# A nanobody on the strands and helix of phage PVL protein

The surface this nanobody covers on phage PVL protein is a stretch of beta strands with a helix alongside, where aromatic and aliphatic side chains mix with polar ones. All structures here are computed, and every shift in binding is a prediction, not a measurement.

Target: MVKIKTIKKMNLPELIQWGWDNEAIGRFEGDKGSLVLFDANSWVISNKFVCSEEFFEVEFEEEITEDTKIANLVQVYKEDNNTFVSAWTSDTIEEINALTKRNGCSSIAFYMLNDDLSMTLIWRNGEIVG

Starting nanobody: QVKLQESGGGLVQPGGSLRLSCASSVPLSSFNNLGWYRQAPGKQRELVAGIILGGVTIYADSVKGRFTISRDDAKNTVFLQMNSLTTEDTAVYYCNALRIVDGRFYHYWGQGTQVTVSS

Residues are numbered sequentially along each chain, not by an antibody scheme. Changes are always in the nanobody, and target residues are marked as such. Each candidate is built from and compared with the reference, the best design up to that point.

## CDR3 along the strands and helix

What do N96D, I100T and G103V do to CDR3? The predicted effect is strongly negative. In the reference, N96 grazes target F84, I100 rests on target W88, and the G103 backbone hydrogen-bonds to target N103. The candidate cannot be placed reliably. Polarity beside the tryptophan or a stiffer loop could be responsible, but the changes cannot be separated.

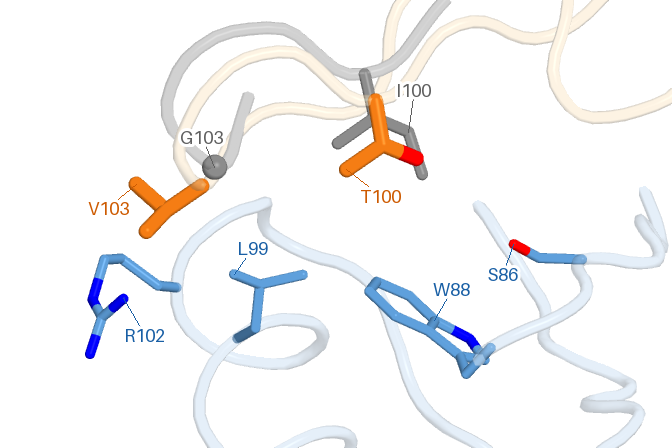
G103V and I100T near target W88, L99 and R102, with old side chains in gray, new ones in orange and the target's residues in blue. Only one of the repeated predictions is pictured each time, with dashes for its possible hydrogen bonds; only those that persist from model to model count as bonds in the text.

How does I58T in CDR2 fare with L98P in CDR3? Predicted affinity falls. I58 lies against target V85, while L98 only brushes target Y77 and S86. No dependable pose emerges. Threonine offers valine less nonpolar surface, and proline may distort the base of the loop.

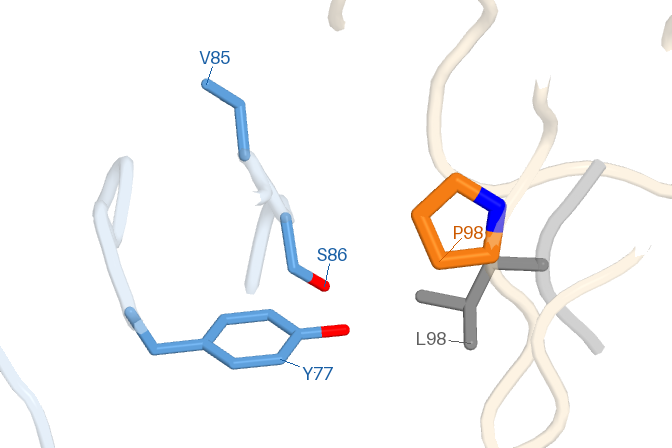
L98P beside target Y77, V85 and S86.

What if CDR3 takes I100F and F105M? The calculation strongly disfavors the pair, and the binding mode becomes uncertain. I100 meets target W88, and F105 nestles among target Y77, W88, L99, T100 and N103, also bonding to the last through its backbone. Both replacements are hydrophobic, which suggests that shape matters too.

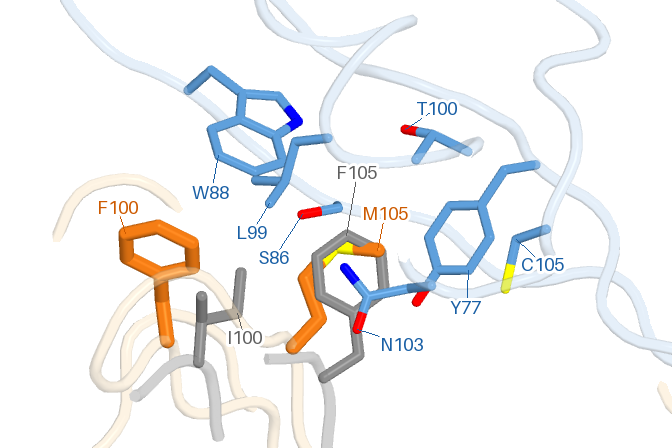
F105M and I100F near target Y77, W88, L99 and N103.

## The strand edge and the helix pocket

What follows from N33L in CDR1 and L53Y in CDR2? The candidate is expected to be a much weaker binder. N33 hydrogen-bonds to target S86 and the backbone of target V85, which a leucine side chain cannot do. L53 sits against target N72 and A87, where tyrosine may be too bulky. With no trustworthy pose, both explanations remain inferences.

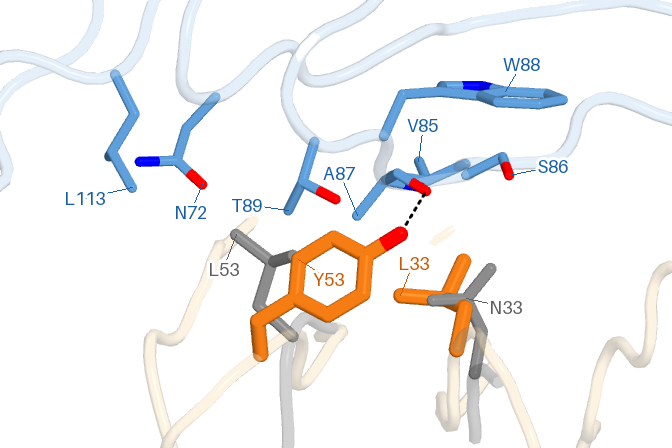
L53Y and N33L near target N72, V85, S86 and A87.

How do L98V and F105H work out in CDR3? The result is far inferior by the score and has no settled position. Valine shortens a side chain that hardly reaches target Y77 and S86. Histidine keeps a ring at 105, but a smaller, more polar one, probably ill suited to target W88 and L99.

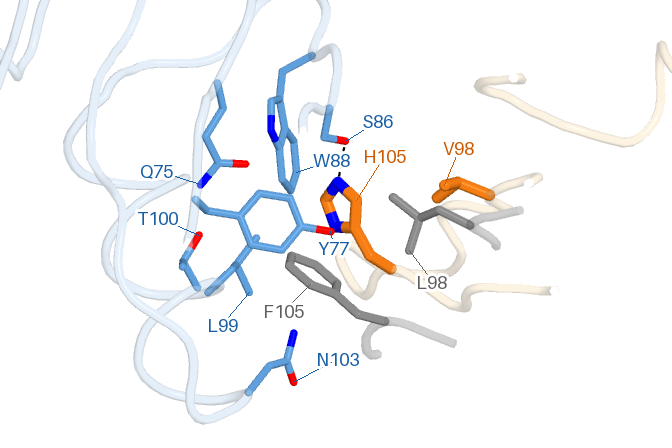
F105H and L98V near target Y77, S86, W88 and L99.

What happens with L53V, I58A and F105Q? Predicted affinity drops sharply, and the pose is unreliable. The CDR2 changes trim side chains that cover target N72, A87 and V85, while glutamine removes the ring between strands and helix. The combined loss of nonpolar surface is a plausible cause.

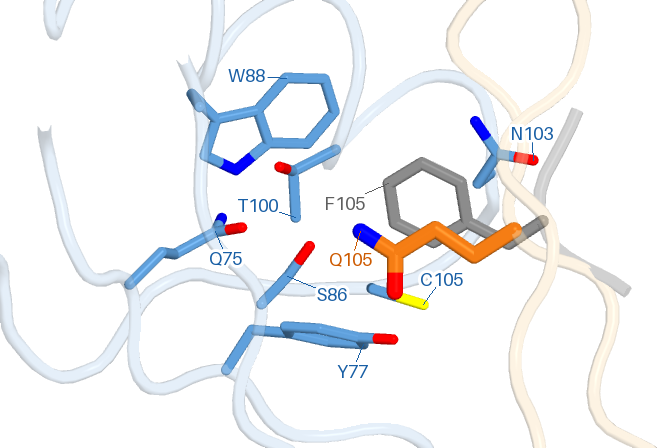
F105Q near target Y77, W88, T100 and N103, with the candidate laid onto the reference pose.

## CDR1, CDR2 and nearby CDR3 positions

What is the effect of N33E with G55T in CDR2? The calculation strongly favors this candidate, which becomes the reference. N33 bonded to target S86 and the V85 backbone. The longer E33 lies against target S86 and bonds to the backbone of target A87, where its carboxylate can accept a hydrogen bond from an amide NH. Position 55 has no steady contact before or after, so E33 is the likelier cause, though threonine could help by shaping CDR2.

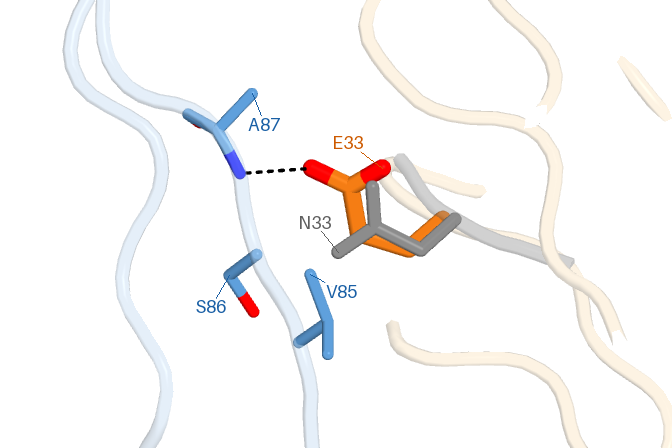
N33E beside target V85, S86 and A87.

What about S30I in CDR1 and R99L in CDR3? Predicted affinity is essentially unchanged, and the reference stays. Neither position holds a lasting contact with the target in either form, so the added hydrophobic surface apparently has nothing to cover.

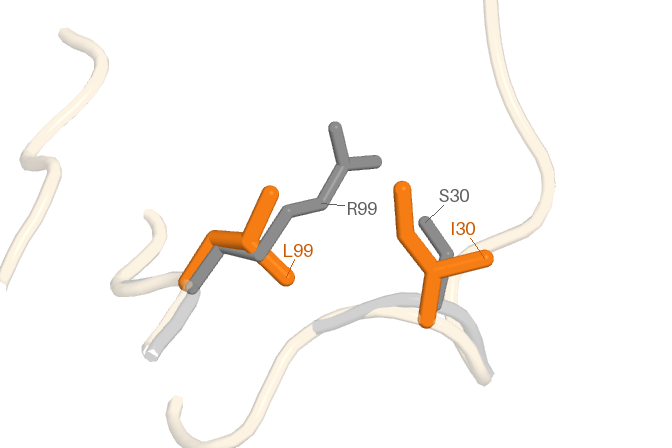
S30I and R99L, with no target residue close enough to be drawn.

How does CDR2 respond to V56W and I58L? The predicted effect is negative. W56 settles against target L117, which V56 only skims in this reference, but L58 loses most of the contact that I58 made with target V85. Leucine branches farther from the backbone than isoleucine, and the poorer fit may outweigh the new tryptophan contact.

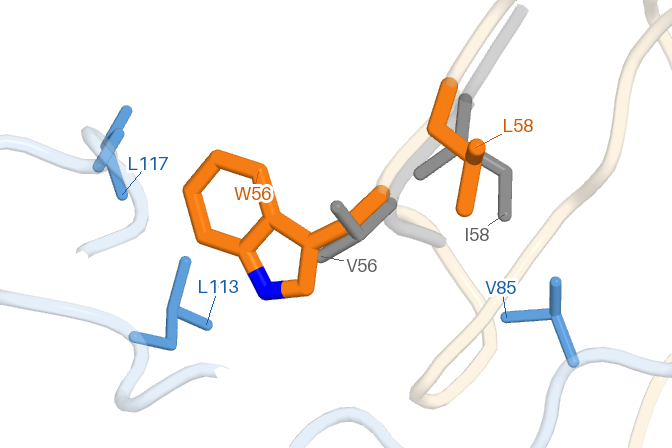
V56W and I58L near target V85, L113 and L117.

Where do L53P, L98F and G103L lead? A much weaker binder is expected, with no credible pose. Proline replaces the leucine covering target N72 and A87, phenylalanine adds bulk near target Y77 and S86, and leucine replaces the glycine bonded to target N103. Any of these could disturb the shape of a loop.

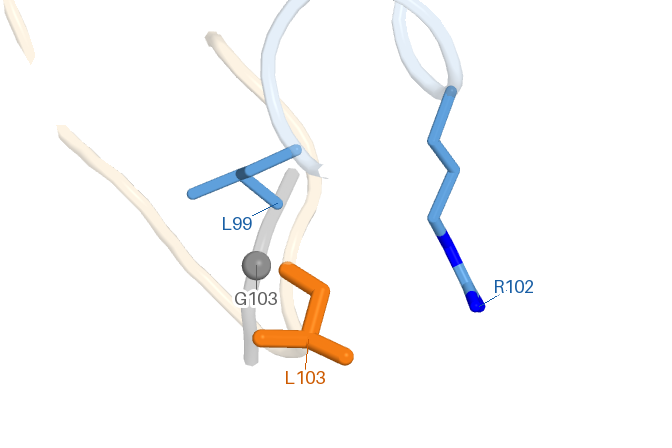
G103L near target L99 and R102.

## The base and tip of CDR3, and CDR1

What comes of L98I and R104S? Predicted affinity rises, and both changes are carried forward. Where L98 only brushed target Y77 and S86, I98 presses against target F84. Position 104 grazes target N103 as either residue. Elsewhere, framework Y37 gains a hydrogen bond to the backbone of target T83, and CDR3 H107 gains one to target E79. Isoleucine may seat the base of the loop better, although it is not tested alone.

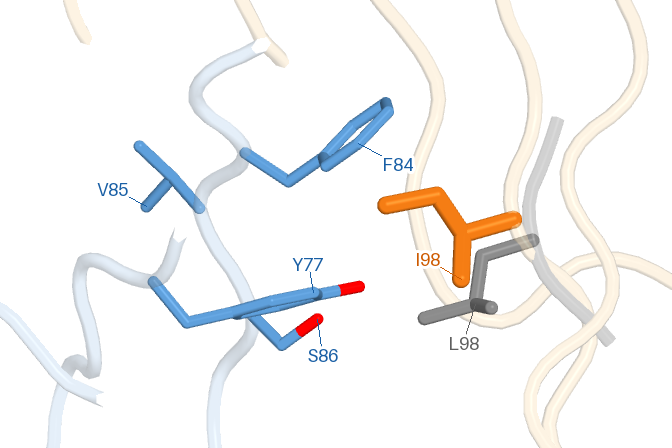
L98I near target Y77, F84, V85 and S86.

And N96M, V101L and S104R together? This candidate is superior by the score and takes over as the reference, with arginine restored at 104. M96 lies firmly against target F84, which N96 scarcely reached, and framework R45 gains a hydrogen bond to target N82. Position 101 still has no steady contact, and 104 still just grazes target N103. Methionine's flexible, nonpolar chain suits an aromatic face and probably explains the gain.

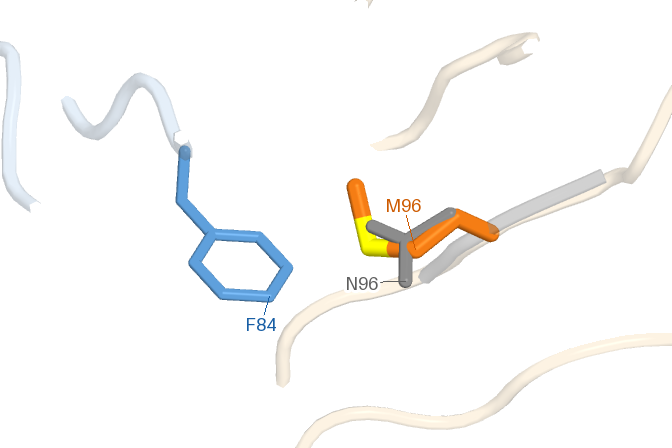
N96M beside target F84.

What do E33R and I100F bring? The calculation disfavors them heavily and cannot place the nanobody with confidence. Arginine reverses the charge at 33 and cannot accept the hydrogen bond that glutamate appears to take from the target A87 backbone. Phenylalanine again replaces the isoleucine against target W88, so the blame may be shared.

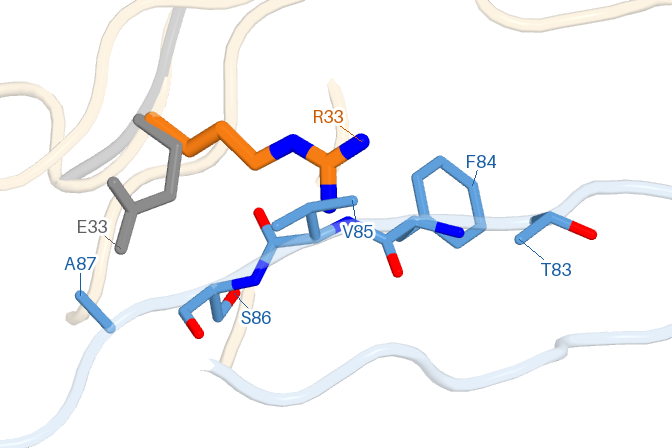
E33R near target V85, S86 and A87, with the candidate laid onto the reference pose.

## CDR2 and CDR3 across the strands

How do I52L and I58R in CDR2 compare with the reference? Predicted affinity falls steeply. L52 keeps the contact with target V74 but trades target A87 for V85. R58 leaves target V85, bonding to the backbone of target L117 and lying against target M119, and the bond from R45 to target N82 disappears. The new contacts at the rim seem not to make up for the altered fit on the strands.

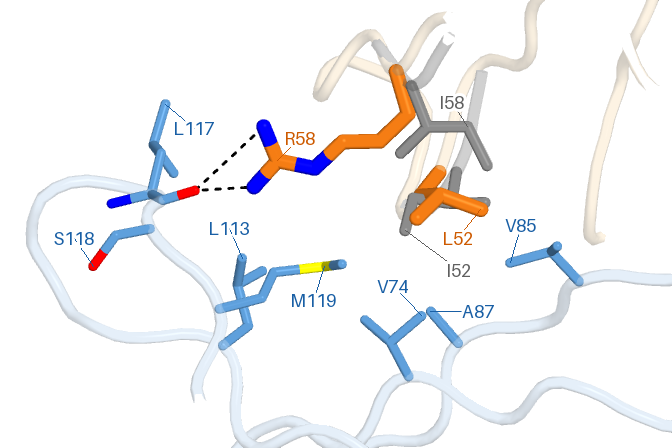
I52L and I58R near target V74, V85, A87, L117 and M119.

What if CDR3 carries I98F and F105I? The predicted effect is large and negative. F98 gives up target F84 and only skims target Y77 and S86. I105 keeps target L99 and N103, including the backbone bond, but loses target Y77, W88 and T100. V56 gains contact with target L117, yet Y37 and R45 lose their hydrogen bonds and I52 leaves target V74. The poorer CDR3 fit appears to unsettle the wider interface.

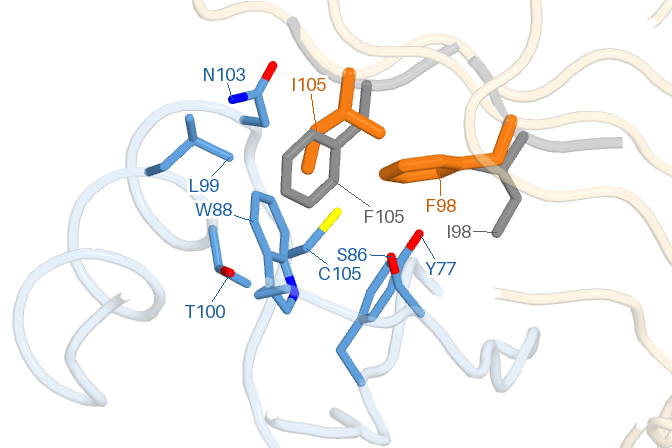
F105I and I98F near target Y77, W88, L99 and N103.

How does I52Y fare with M96E? The pair is far inferior by the score, and its placement is uncertain. Tyrosine may crowd the space I52 fills against target V74 and A87. Glutamate puts a charge where methionine covered target F84, as aspartate did in another disfavored candidate.

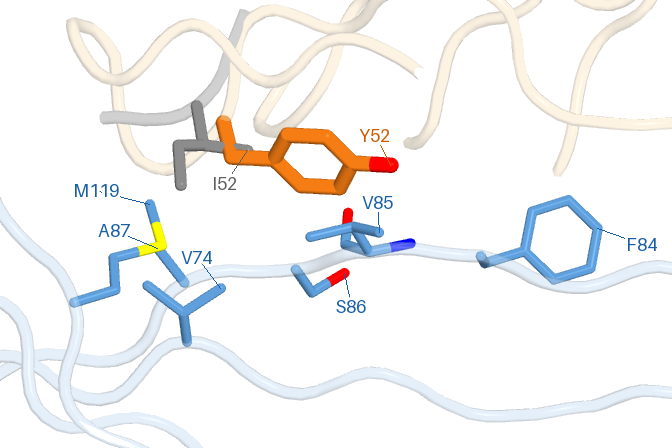
I52Y near target V74, V85 and A87, with the candidate laid onto the reference pose.

What results from I52M, L53V and R104S? The candidate is expected to bind much more weakly and has no reliable pose. I52 and L53 together cover target N72, V74 and A87, whereas R104 hardly meets target N103. Since R104S appeared in a favored candidate, the reshaped CDR2 pair is the more likely cause.

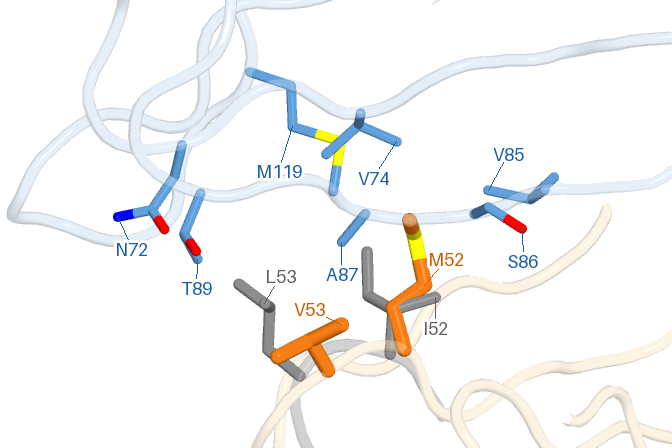
I52M and L53V near target N72, V74 and A87, with the candidate laid onto the reference pose.

What do E33R, I58T and I100V do together? Predicted affinity declines greatly, and no convincing pose is found. Arginine replaces the partner of the target A87 backbone, threonine brings polarity to target V85, and valine offers target W88 less surface. Each could contribute, and none is isolated.

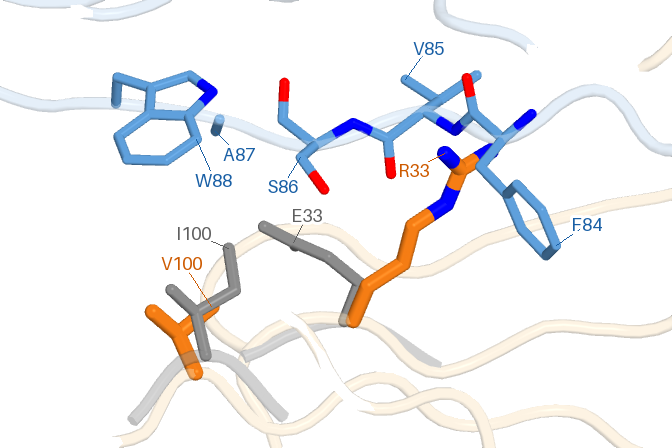
E33R and I100V near target S86, A87 and W88, with the candidate laid onto the reference pose.

## The whole interface

The best design carries N33E, G55T, N96M, L98I and V101L. It is expected to be a much stronger binder than the starting nanobody, and its interface is modelled with confidence.

Final nanobody: QVKLQESGGGLVQPGGSLRLSCASSVPLSSFNELGWYRQAPGKQRELVAGIILGTVTIYADSVKGRFTISRDDAKNTVFLQMNSLTTEDTAVYYCMAIRILDGRFYHYWGQGTQVTVSS

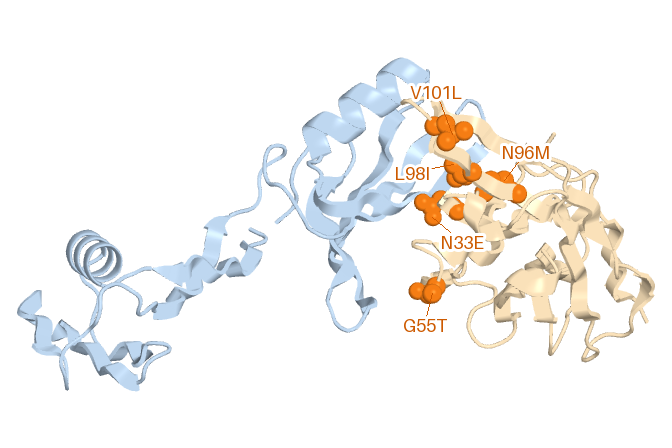
The final complex, with the target in pale blue, the nanobody in pale orange and side chains that differ from the start as orange spheres.

The predictions favor a binder that covers the target's exposed strand residues with closely fitted nonpolar side chains. Target F84 is best served by methionine at 96 and isoleucine at 98, alongside Y37, H107 and W109. In CDR2, I52 and L53 cover target N72, V74 and A87, and I58 covers target V85. In CDR3, I100 meets target W88, and the F105 ring bridges the strands and helix.

The favored polar groups have specific partners: E33 with the target A87 backbone, Y37 with the target T83 backbone, R45 with target N82, H107 with target Y77 and E79, and the backbones of G103 and F105 with target N103.

Because changes came in groups, the cautions for single positions are inferences. The predictions argue against acidic residues at 96, leucine or arginine at 33, proline or phenylalanine at 98, and branched side chains at 103. They also favor leaving 52, 53, 58, 100 and 105 alone, since every candidate that altered them was disfavored, even with similar replacements. Added hydrophobicity at 30 and 99, away from the target, brings no predicted benefit.